Biochemist: The target is a DUF4830 domain-containing protein from Planctomycetia, possibly just one domain of it.

Target sequence: MPLVALAGCGESVNNDEAIARVNSVNIQRLANLYFTYQTKNEWRGPADEAEFKGFIRSYNPQKLTRIGVDPQAIDALFTSERDGQPFKIRYSVRGSAMGSSEPVVFESVGVDGKRQIGLLNMTQTEVDAAEYDSLWASGTPSTNPPRGY

Starting minibinder: MAEDDDDDPDDLLMRFNVYVQEWQTGRPPSPKVLRVAKKIARKIIREFDLGPDSYERLERFIKA

Predicted starting complex, target first:
């Protein structure tokens, strides 16, 4: 069975689909924009919410729209769709081009006793209260890179 | 159009992280996708001032 049924192999990837997959909810969008801030600021995270919002407001509005952010409603980006509460954000976190597992965006309340945490690699994990407090206080405890992937 | 081209640094890193995330979550990439991800990783090494952990991880990814 031939693996290549269509021409079009010249295009490397469907960029719009890839971007949409990691920008479906605000916790992902904030992790993405936090990472984007880092790429433009010597891998340092924003120092506080005012600085982070200022960066986002000055960012290219076409790129914001592409990731599902309304440039006219930046404050709304900072609210979890799941619990309706403002996120807590760990500021001044240092980043990495390989999509660090460092936690940066934290749901305040969560759903059914479980809160989501957004990581700099644009994934999220759902945690219990003890793990939440540990990650908020000191960040990701693991120092090992992912194996094999 | 011009803002969405393959050379936009913001898009390069975002696209690469999508592939790494999908691979880390147990979705093995097709050979075509893996080839593209390795090309992007090499471009990231050339164009960004990376920390030492990022260089090492990207080099291992490219050689895998």
């Amino acid at each position: 069975m031939p693996l290549v049924a269509l021409a079009g192999c010249g295009e490397s990837v469907n960029n719009d689909e890839a971007i949409a997959r990691v920008n479906s909810v605000n916790i992902q969008r904030l992790a993405n924009l936090y990472f984007t801030y880092q790429t433009k600021n010597e891998w340092r995270g924003p120092a506080d919410e005012a600085e982070f919002k200022g960066f986002i407001r000055s960012y290219n509005p076409q790129k914001l729209t592409r990731i599902g952010v309304d440039p006219q409603a930046i404050d709304a980006l900072f609210t979890s769709e799941r619990d309706g509460q403002p996120f807590k954000i760990r500021y001044s976190v240092r980043g990495s081009a390989m999509g660090s597992s460092e936690p940066v965006v934290f749901e305040s309340v969560g759903v059914d006793g479980k809160r989501q945490i957004g990581l700099l690699n644009m994934t999220q994990t759902e945690v219990d209260a003890a793990e939440y407090d540990s990650l908020w206080a000191s960040g990701t405890p693991s120092t090992n890179p992912p194996r094999g992937y | 159009m011009a803002e969405d081209d393959d050379d936009d640094p913001d898009d390069l890193l975002m696209r690469f992280n999508v592939y790494v995330q999908e691979w880390q979550t147990g979705r093995p990439p097709s050979p075509k996708v893996l080839r593209v991800a390795k090309k992007i990783a090499r471009k990231i090494i050339r164009e960004f001032d990376l920390g030492p952990d990022s260089y090492e991880r990207l080099e291992r990814f490219i050689k895998a």

Structural biologist: Every structure and binding outcome here is a computed prediction, and none has been measured.

Biochemist: The first candidate changes the binder from D to A at position 6, E to A at 22 and Q to L at 24. How does it fare?

Structural biologist: It ranks about level with the start, which remains the working design. These mutations strip polar groups from the first two helices, but neither version has a reliable placement on the target, so there are no contacts to compare.

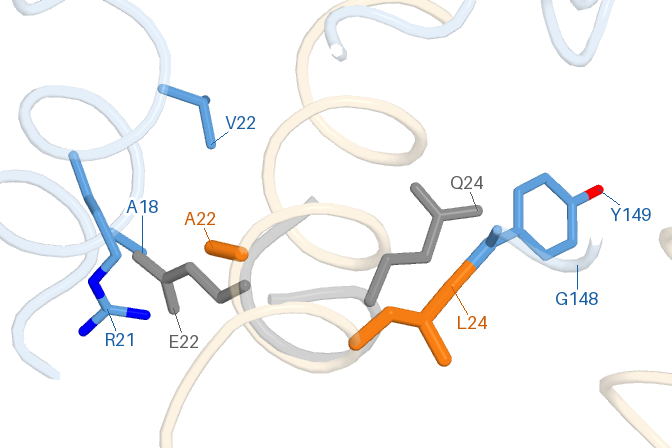
Q to L at 24 and E to A at 22 near target A18, R21 and V22, with the old binder overlaid on the new pose, old side chains gray, new ones orange and target residues blue. These views use one predicted model apiece and draw its polar contacts as dashes; the description keeps to bonds found in a majority of the models.

Biochemist: What about L to A at position 13, R to P at 27 and R to D at 57?

Structural biologist: The ranking hardly moves, and we keep the start. Some contacts do emerge: binder A13, in the second helix, rests on target F35, and binder D57, in the fourth, meets target M98. The loop proline makes no lasting contact.

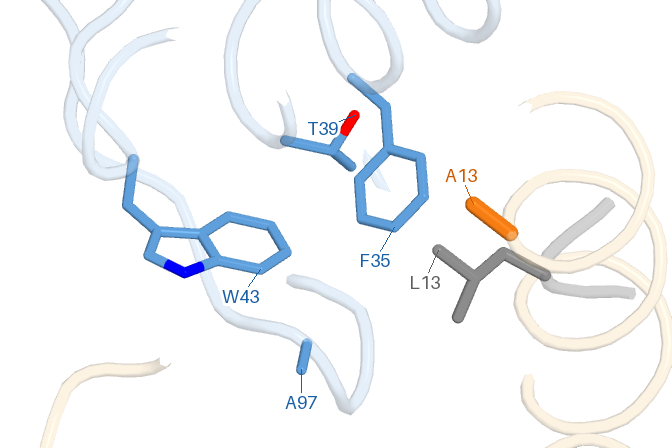
L to A at 13, with target F35, T39, W43 and A97.

Biochemist: And M to N at position 1?

Structural biologist: Essentially a tie, so it isn't adopted. The asparagine sits at the binder's tip without settling against the target.

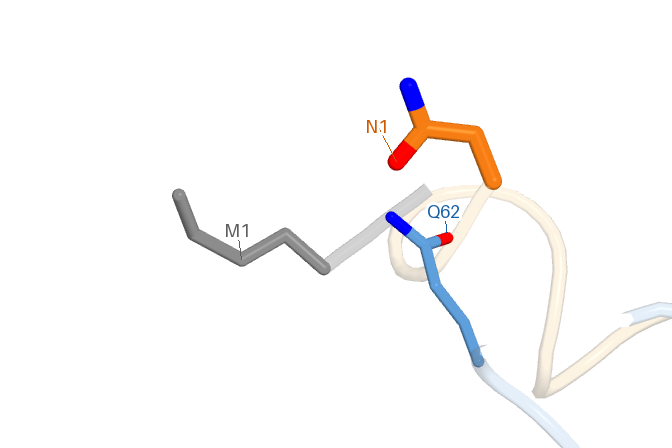
M to N at 1 near target Q62, with the old binder overlaid on the new pose.

Biochemist: Suppose we combine M to I at position 14, Q to L at 24 and L to R at 58.

Structural biologist: That ranks worse than the start. All three are helix positions, and the last puts a charge in place of a hydrophobic side chain. With no trustworthy pose before or after, the cause stays open.

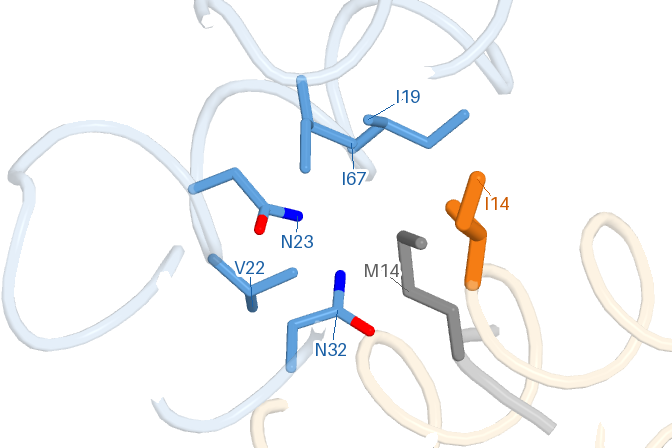
M to I at 14, with target I19, V22, N23 and N32.

Biochemist: Next comes L to Y at position 13, with P to Y at 28.

Structural biologist: This ranks far better and becomes the working design. Where the start had no dependable pose, binder Y13 now nestles among target F35, T39, W43 and A97. A broad aromatic ring suits that largely nonpolar patch. Binder Y28, in a loop, finds no regular partner, so Y13 is the likelier cause, though the mutations aren't separated.

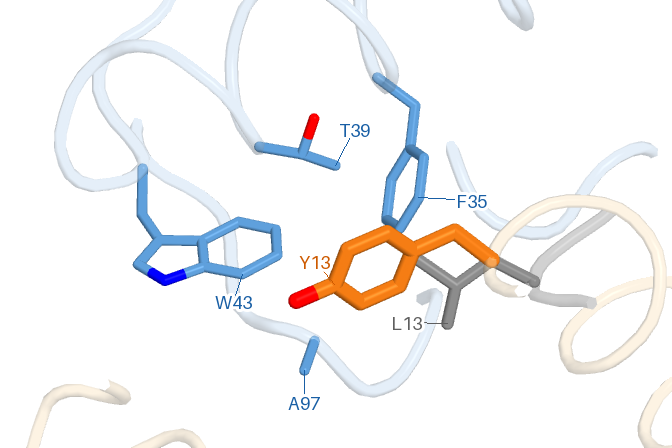
L to Y at 13, with target F35, T39, W43 and A97.

Biochemist: From there, what do T to E at position 25 and S to N at 54 do?

Structural biologist: The candidate ranks far worse. Binder S54, in the fourth helix, lies against target A97 and hydrogen-bonds to its backbone. Asparagine bonds to target S96 instead, while binder D11 picks up target I19. Position 25 is away from the interface either way, which points tentatively to 54.

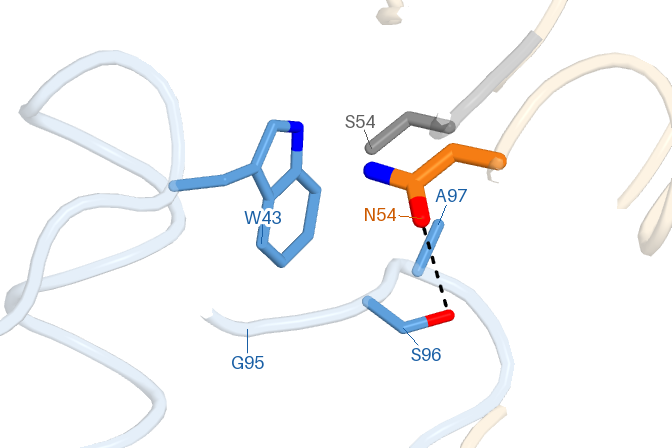
S to N at 54, with target W43, S96 and A97.

Biochemist: How about just N to S at position 17?

Structural biologist: Far worse, and the pose becomes uncertain. Binder N17 reaches from the second helix to hydrogen-bond with the backbone of target G99 and lean on target M122. Serine is probably too short to do the same.

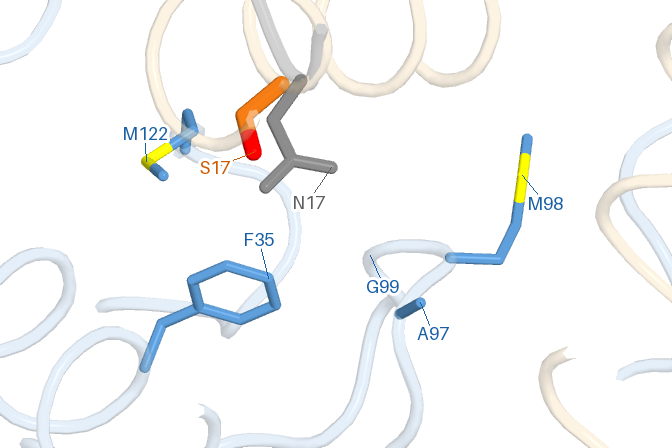
N to S at 17 near target A97, G99 and M122, with the variant overlaid on the earlier pose.

Biochemist: And A to I at position 2?

Structural biologist: It also ranks far worse. Neither residue engages the target, yet the binder moves: its S54 lets go of target A97, and its N17 gains a backbone hydrogen bond with target L120. The contacts don't reveal why this distant mutation has that effect.

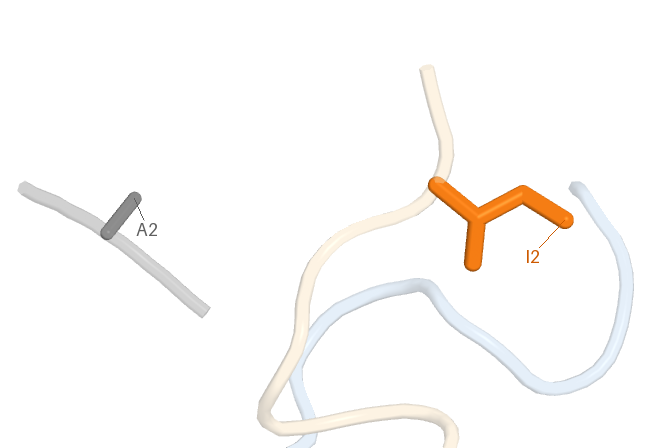
A to I at 2, with no target residue close enough to draw.

Biochemist: Take D to L at position 10 together with Q to W at 24.

Structural biologist: The pair ranks much worse and leaves no reliable pose. Binder D10, in the second helix, forms salt bridges with target K40 and K63 and hydrogen-bonds to target Y59. Leucine can do neither. Binder Q24 had no stable contact to lose, but the bulky tryptophan may also contribute.

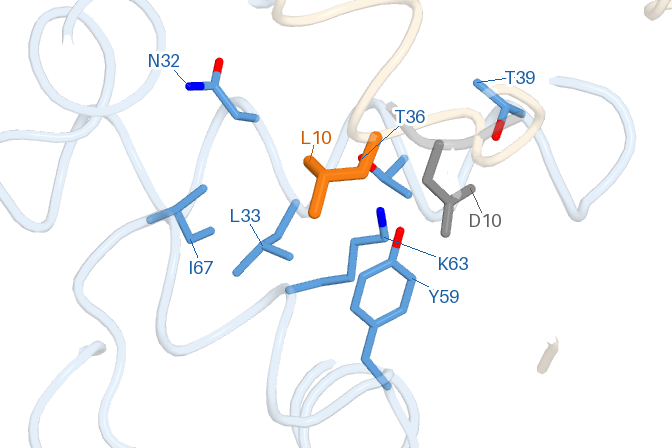
D to L at 10, with target T36, Y59 and K63.

Biochemist: What happens with S to N at position 54 alone?

Structural biologist: By itself it ranks far worse. Here asparagine keeps serine's packing and backbone bond with target A97 and adds contact with target S96, so lost contacts can't explain it. Perhaps the larger side chain fits awkwardly against that loop.

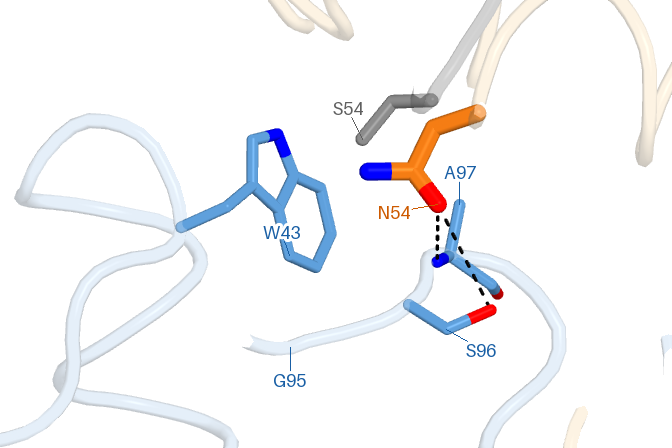
S to N at 54, with target G95, S96 and A97.

Biochemist: Now Y to N at position 13 and M to S at 14?

Structural biologist: Together they rank far worse. Binder N13 touches target F35 and M98, without tyrosine's reach to T39, W43 and A97. Binder S14 stays on target I19, as methionine did, and adds hydrogen bonds to target N23 and N32. The pose shifts, and binder N17 leaves target M122. The new polar bonds seem not to repay the lost nonpolar packing.

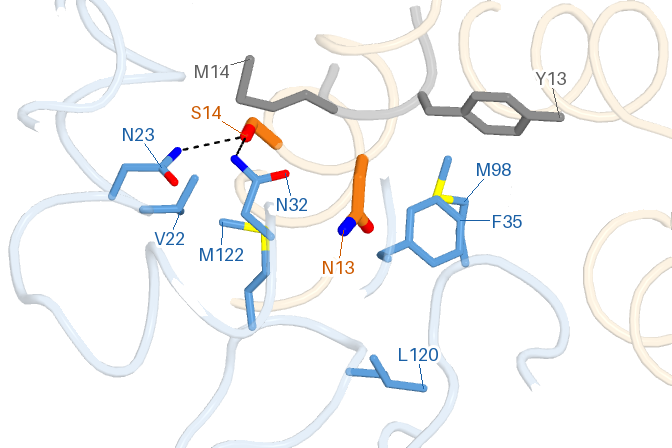
Y to N at 13 and M to S at 14, with target N23, N32, F35 and M98.

Biochemist: Where do L to M at position 50 and S to D at 54 land?

Structural biologist: They rank far below the working design. Binder L50, in a loop, only grazes target W43 and A97, while methionine sits against A97. The binder shifts, and its D54 bonds to target S96 instead of the A97 backbone. That fits a preference for small serine, although the methionine may share the blame.

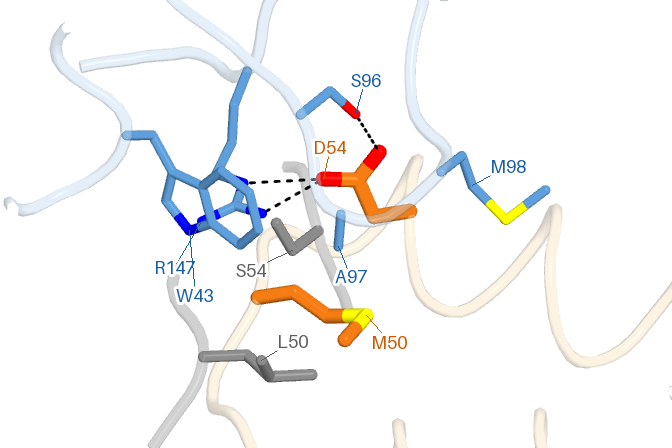
S to D at 54 and L to M at 50, with target W43, S96 and A97.

Biochemist: Consider M to L at position 14, Q to I at 21 and Y to K at 28.

Structural biologist: That set ranks far worse. Binder L14 keeps target I19 and adds I67, binder I21 trades target T123 for V22 and M122, and position 28 stays out of contact. As the pose moves, binder V18 loses target V22 and binder V20 loses target M98. The new hydrophobic contacts may cost existing ones, but no mutation can be singled out.

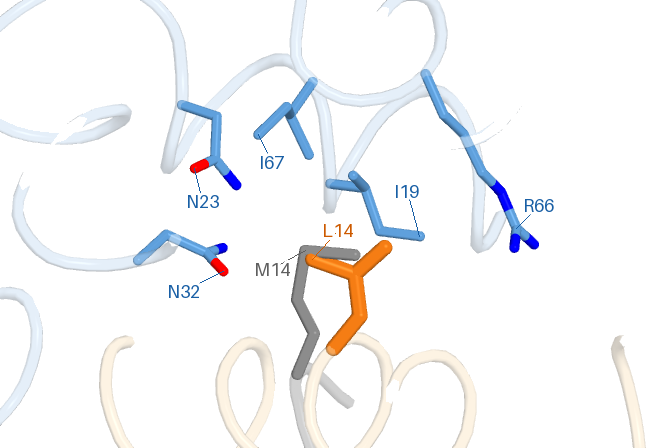
M to L at 14, with target I19, N32 and I67.

Biochemist: What of R to Y at position 15, Q to L at 24 and L to M at 58?

Structural biologist: The result ranks much worse. Binder R15 merely brushes target N15, whereas tyrosine lies against N15 and I19. Binder L24 reaches target Y149, and binder M58 keeps leucine's contacts with target A97 and M98. These gains leave the drop unexplained.

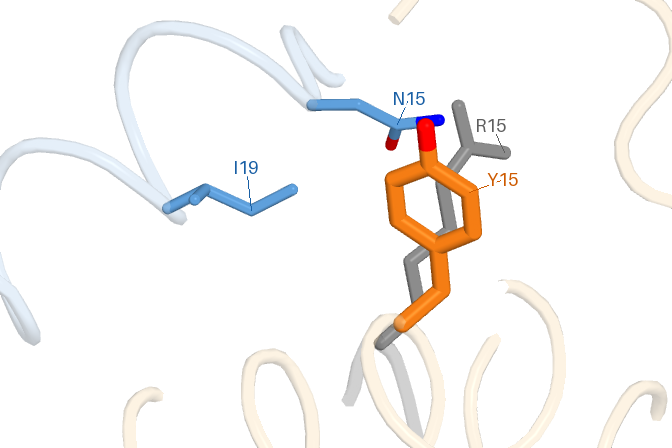
R to Y at 15, with target N15 and I19.

Biochemist: And D to A at position 10?

Structural biologist: This single mutation ranks far worse. Alanine touches target T36 but gives up the salt bridges to K40 and K63 and the hydrogen bond to Y59. The binder shifts and its D5 pairs with target K63, apparently a poor substitute. Together with the leucine result, this argues for a carboxylate at 10.

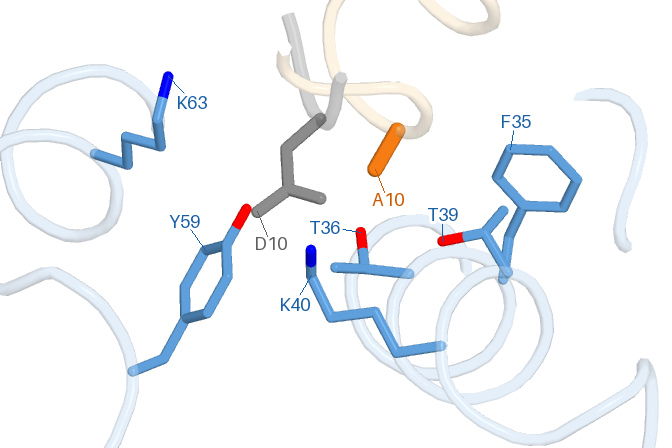
D to A at 10, with target T36, K40, Y59 and K63.

Biochemist: Then there is M to N at position 1, D to E at 11 and K to A at 32.

Structural biologist: This candidate ranks better, and all three mutations enter the working design. Binder E11 retains aspartate's salt bridge to target R66 and, being longer, also lies along target I19 and R66 in a shifted pose. Binder A32, in the third helix, drops lysine's faint contact with target G10 and E11, and position 1 remains free. The glutamate is a plausible cause, but it isn't isolated.

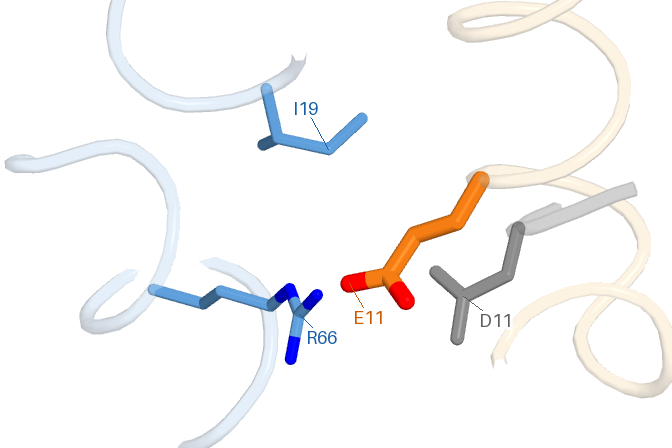
D to E at 11, with target I19 and R66.

Biochemist: How does R to L at position 15 compare?

Structural biologist: It ranks better and is carried forward. In the working design, binder R15 touches and hydrogen-bonds to target N15. Leucine gives up the bond but covers both N15 and I19 on that target helix. The pose adjusts, with binder N17 gaining a backbone bond to target A97 and binder Y19 meeting target A18. Tyrosine reached the same residues in a candidate that ranked far worse, so leucine's compact shape may matter, though that candidate had other differences.

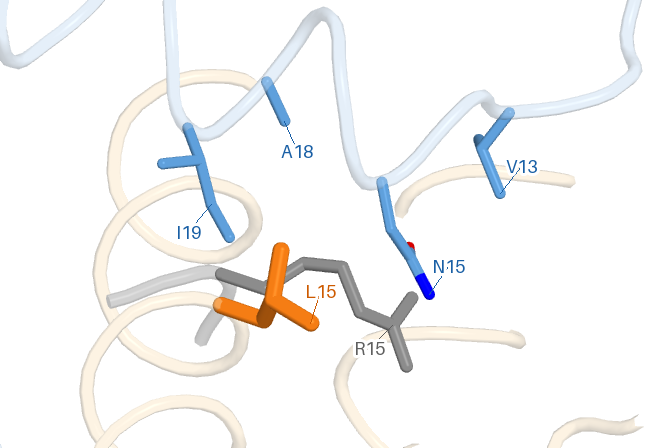
R to L at 15, with target N15, A18 and I19.

Biochemist: What about W to Y at position 23, T to E at 25 and R to Y at 57?

Structural biologist: It ranks far worse. Positions 23 and 25 stay clear of the target, and binder Y57 rests on target M98 as arginine did. But the binder moves, its N17 losing the backbone bonds to target A97 and G99, and its L58 leaving A97. Those losses may account for the fall.

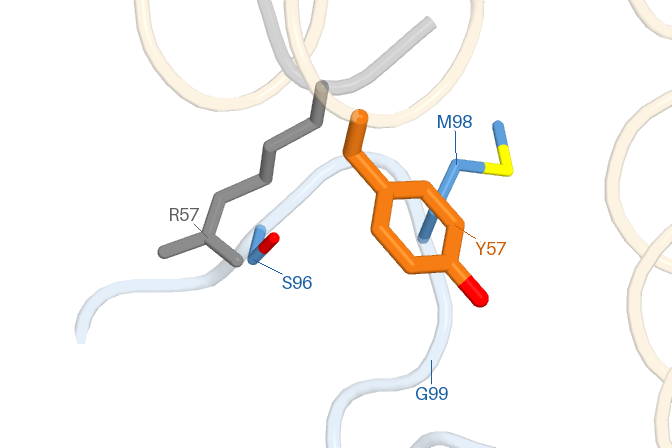
R to Y at 57, with target S96, M98 and G99.

Biochemist: And R to Y at position 57 on its own?

Structural biologist: That is enough to rank far worse. The contact with target M98 survives, but the pose shifts: binder Y13 slips from target W43 and A97 toward M98, and binder N17 loses its bond to A97. A rigid ring at 57 seems to unsettle contacts elsewhere.

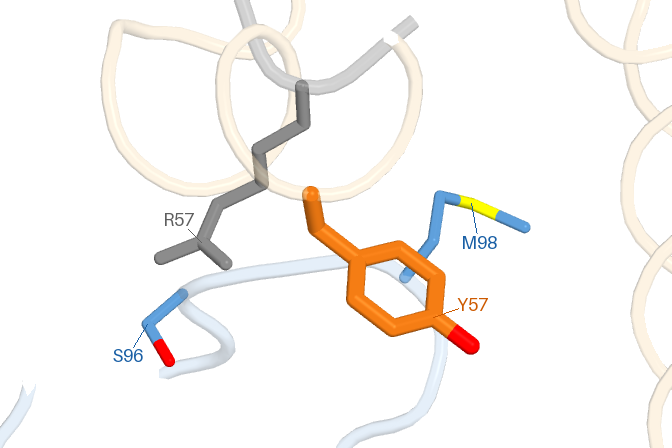
R to Y at 57, with target S96 and M98.

Biochemist: Which design comes out on top?

Structural biologist: The one carrying N1, E11, Y13, L15, Y28 and A32. It ranks far better than the start and has a confidently predicted interface.

Final sequence: NAEDDDDDPDELYMLFNVYVQEWQTGRYPSPAVLRVAKKIARKIIREFDLGPDSYERLERFIKA

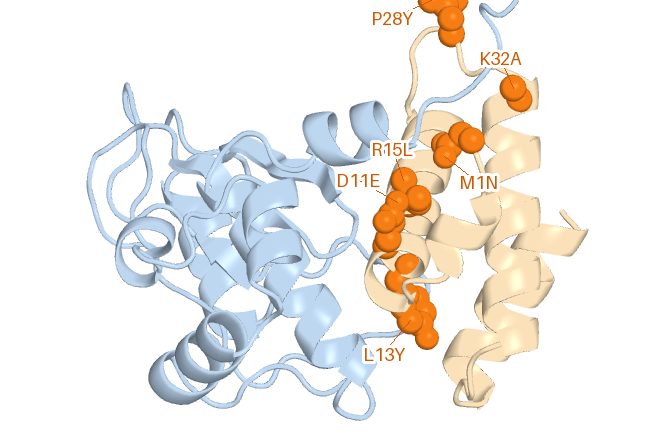
The final complex, with the target pale blue, the binder pale orange and side chains that differ from the start as orange spheres.

Biochemist: So what does this target want from a binder?

Structural biologist: The predictions favor an interface carried mainly by the binder's second helix. They favor aspartate at 10 for target K40, K63 and Y59, an aromatic side chain at 13 for target F35, T39, W43 and A97, and asparagine at 17 for the backbone of target A97 and G99. Glutamate at 11 pairs with target R66, while methionine at 14 and leucine at 15 cover target I19. On the fourth helix, they favor small serine at 54 against target A97, with binder R57, L58 and F61 gathered around target M98.

They disfavor removing the charge at 10, shortening 17, enlarging 54, tyrosine at 57 and, less explicably, isoleucine at 2. Shrinking 13 and 14 together also fares poorly. Extra contacts often fail to improve the ranking, so the safest predicted choice is one that preserves these anchors.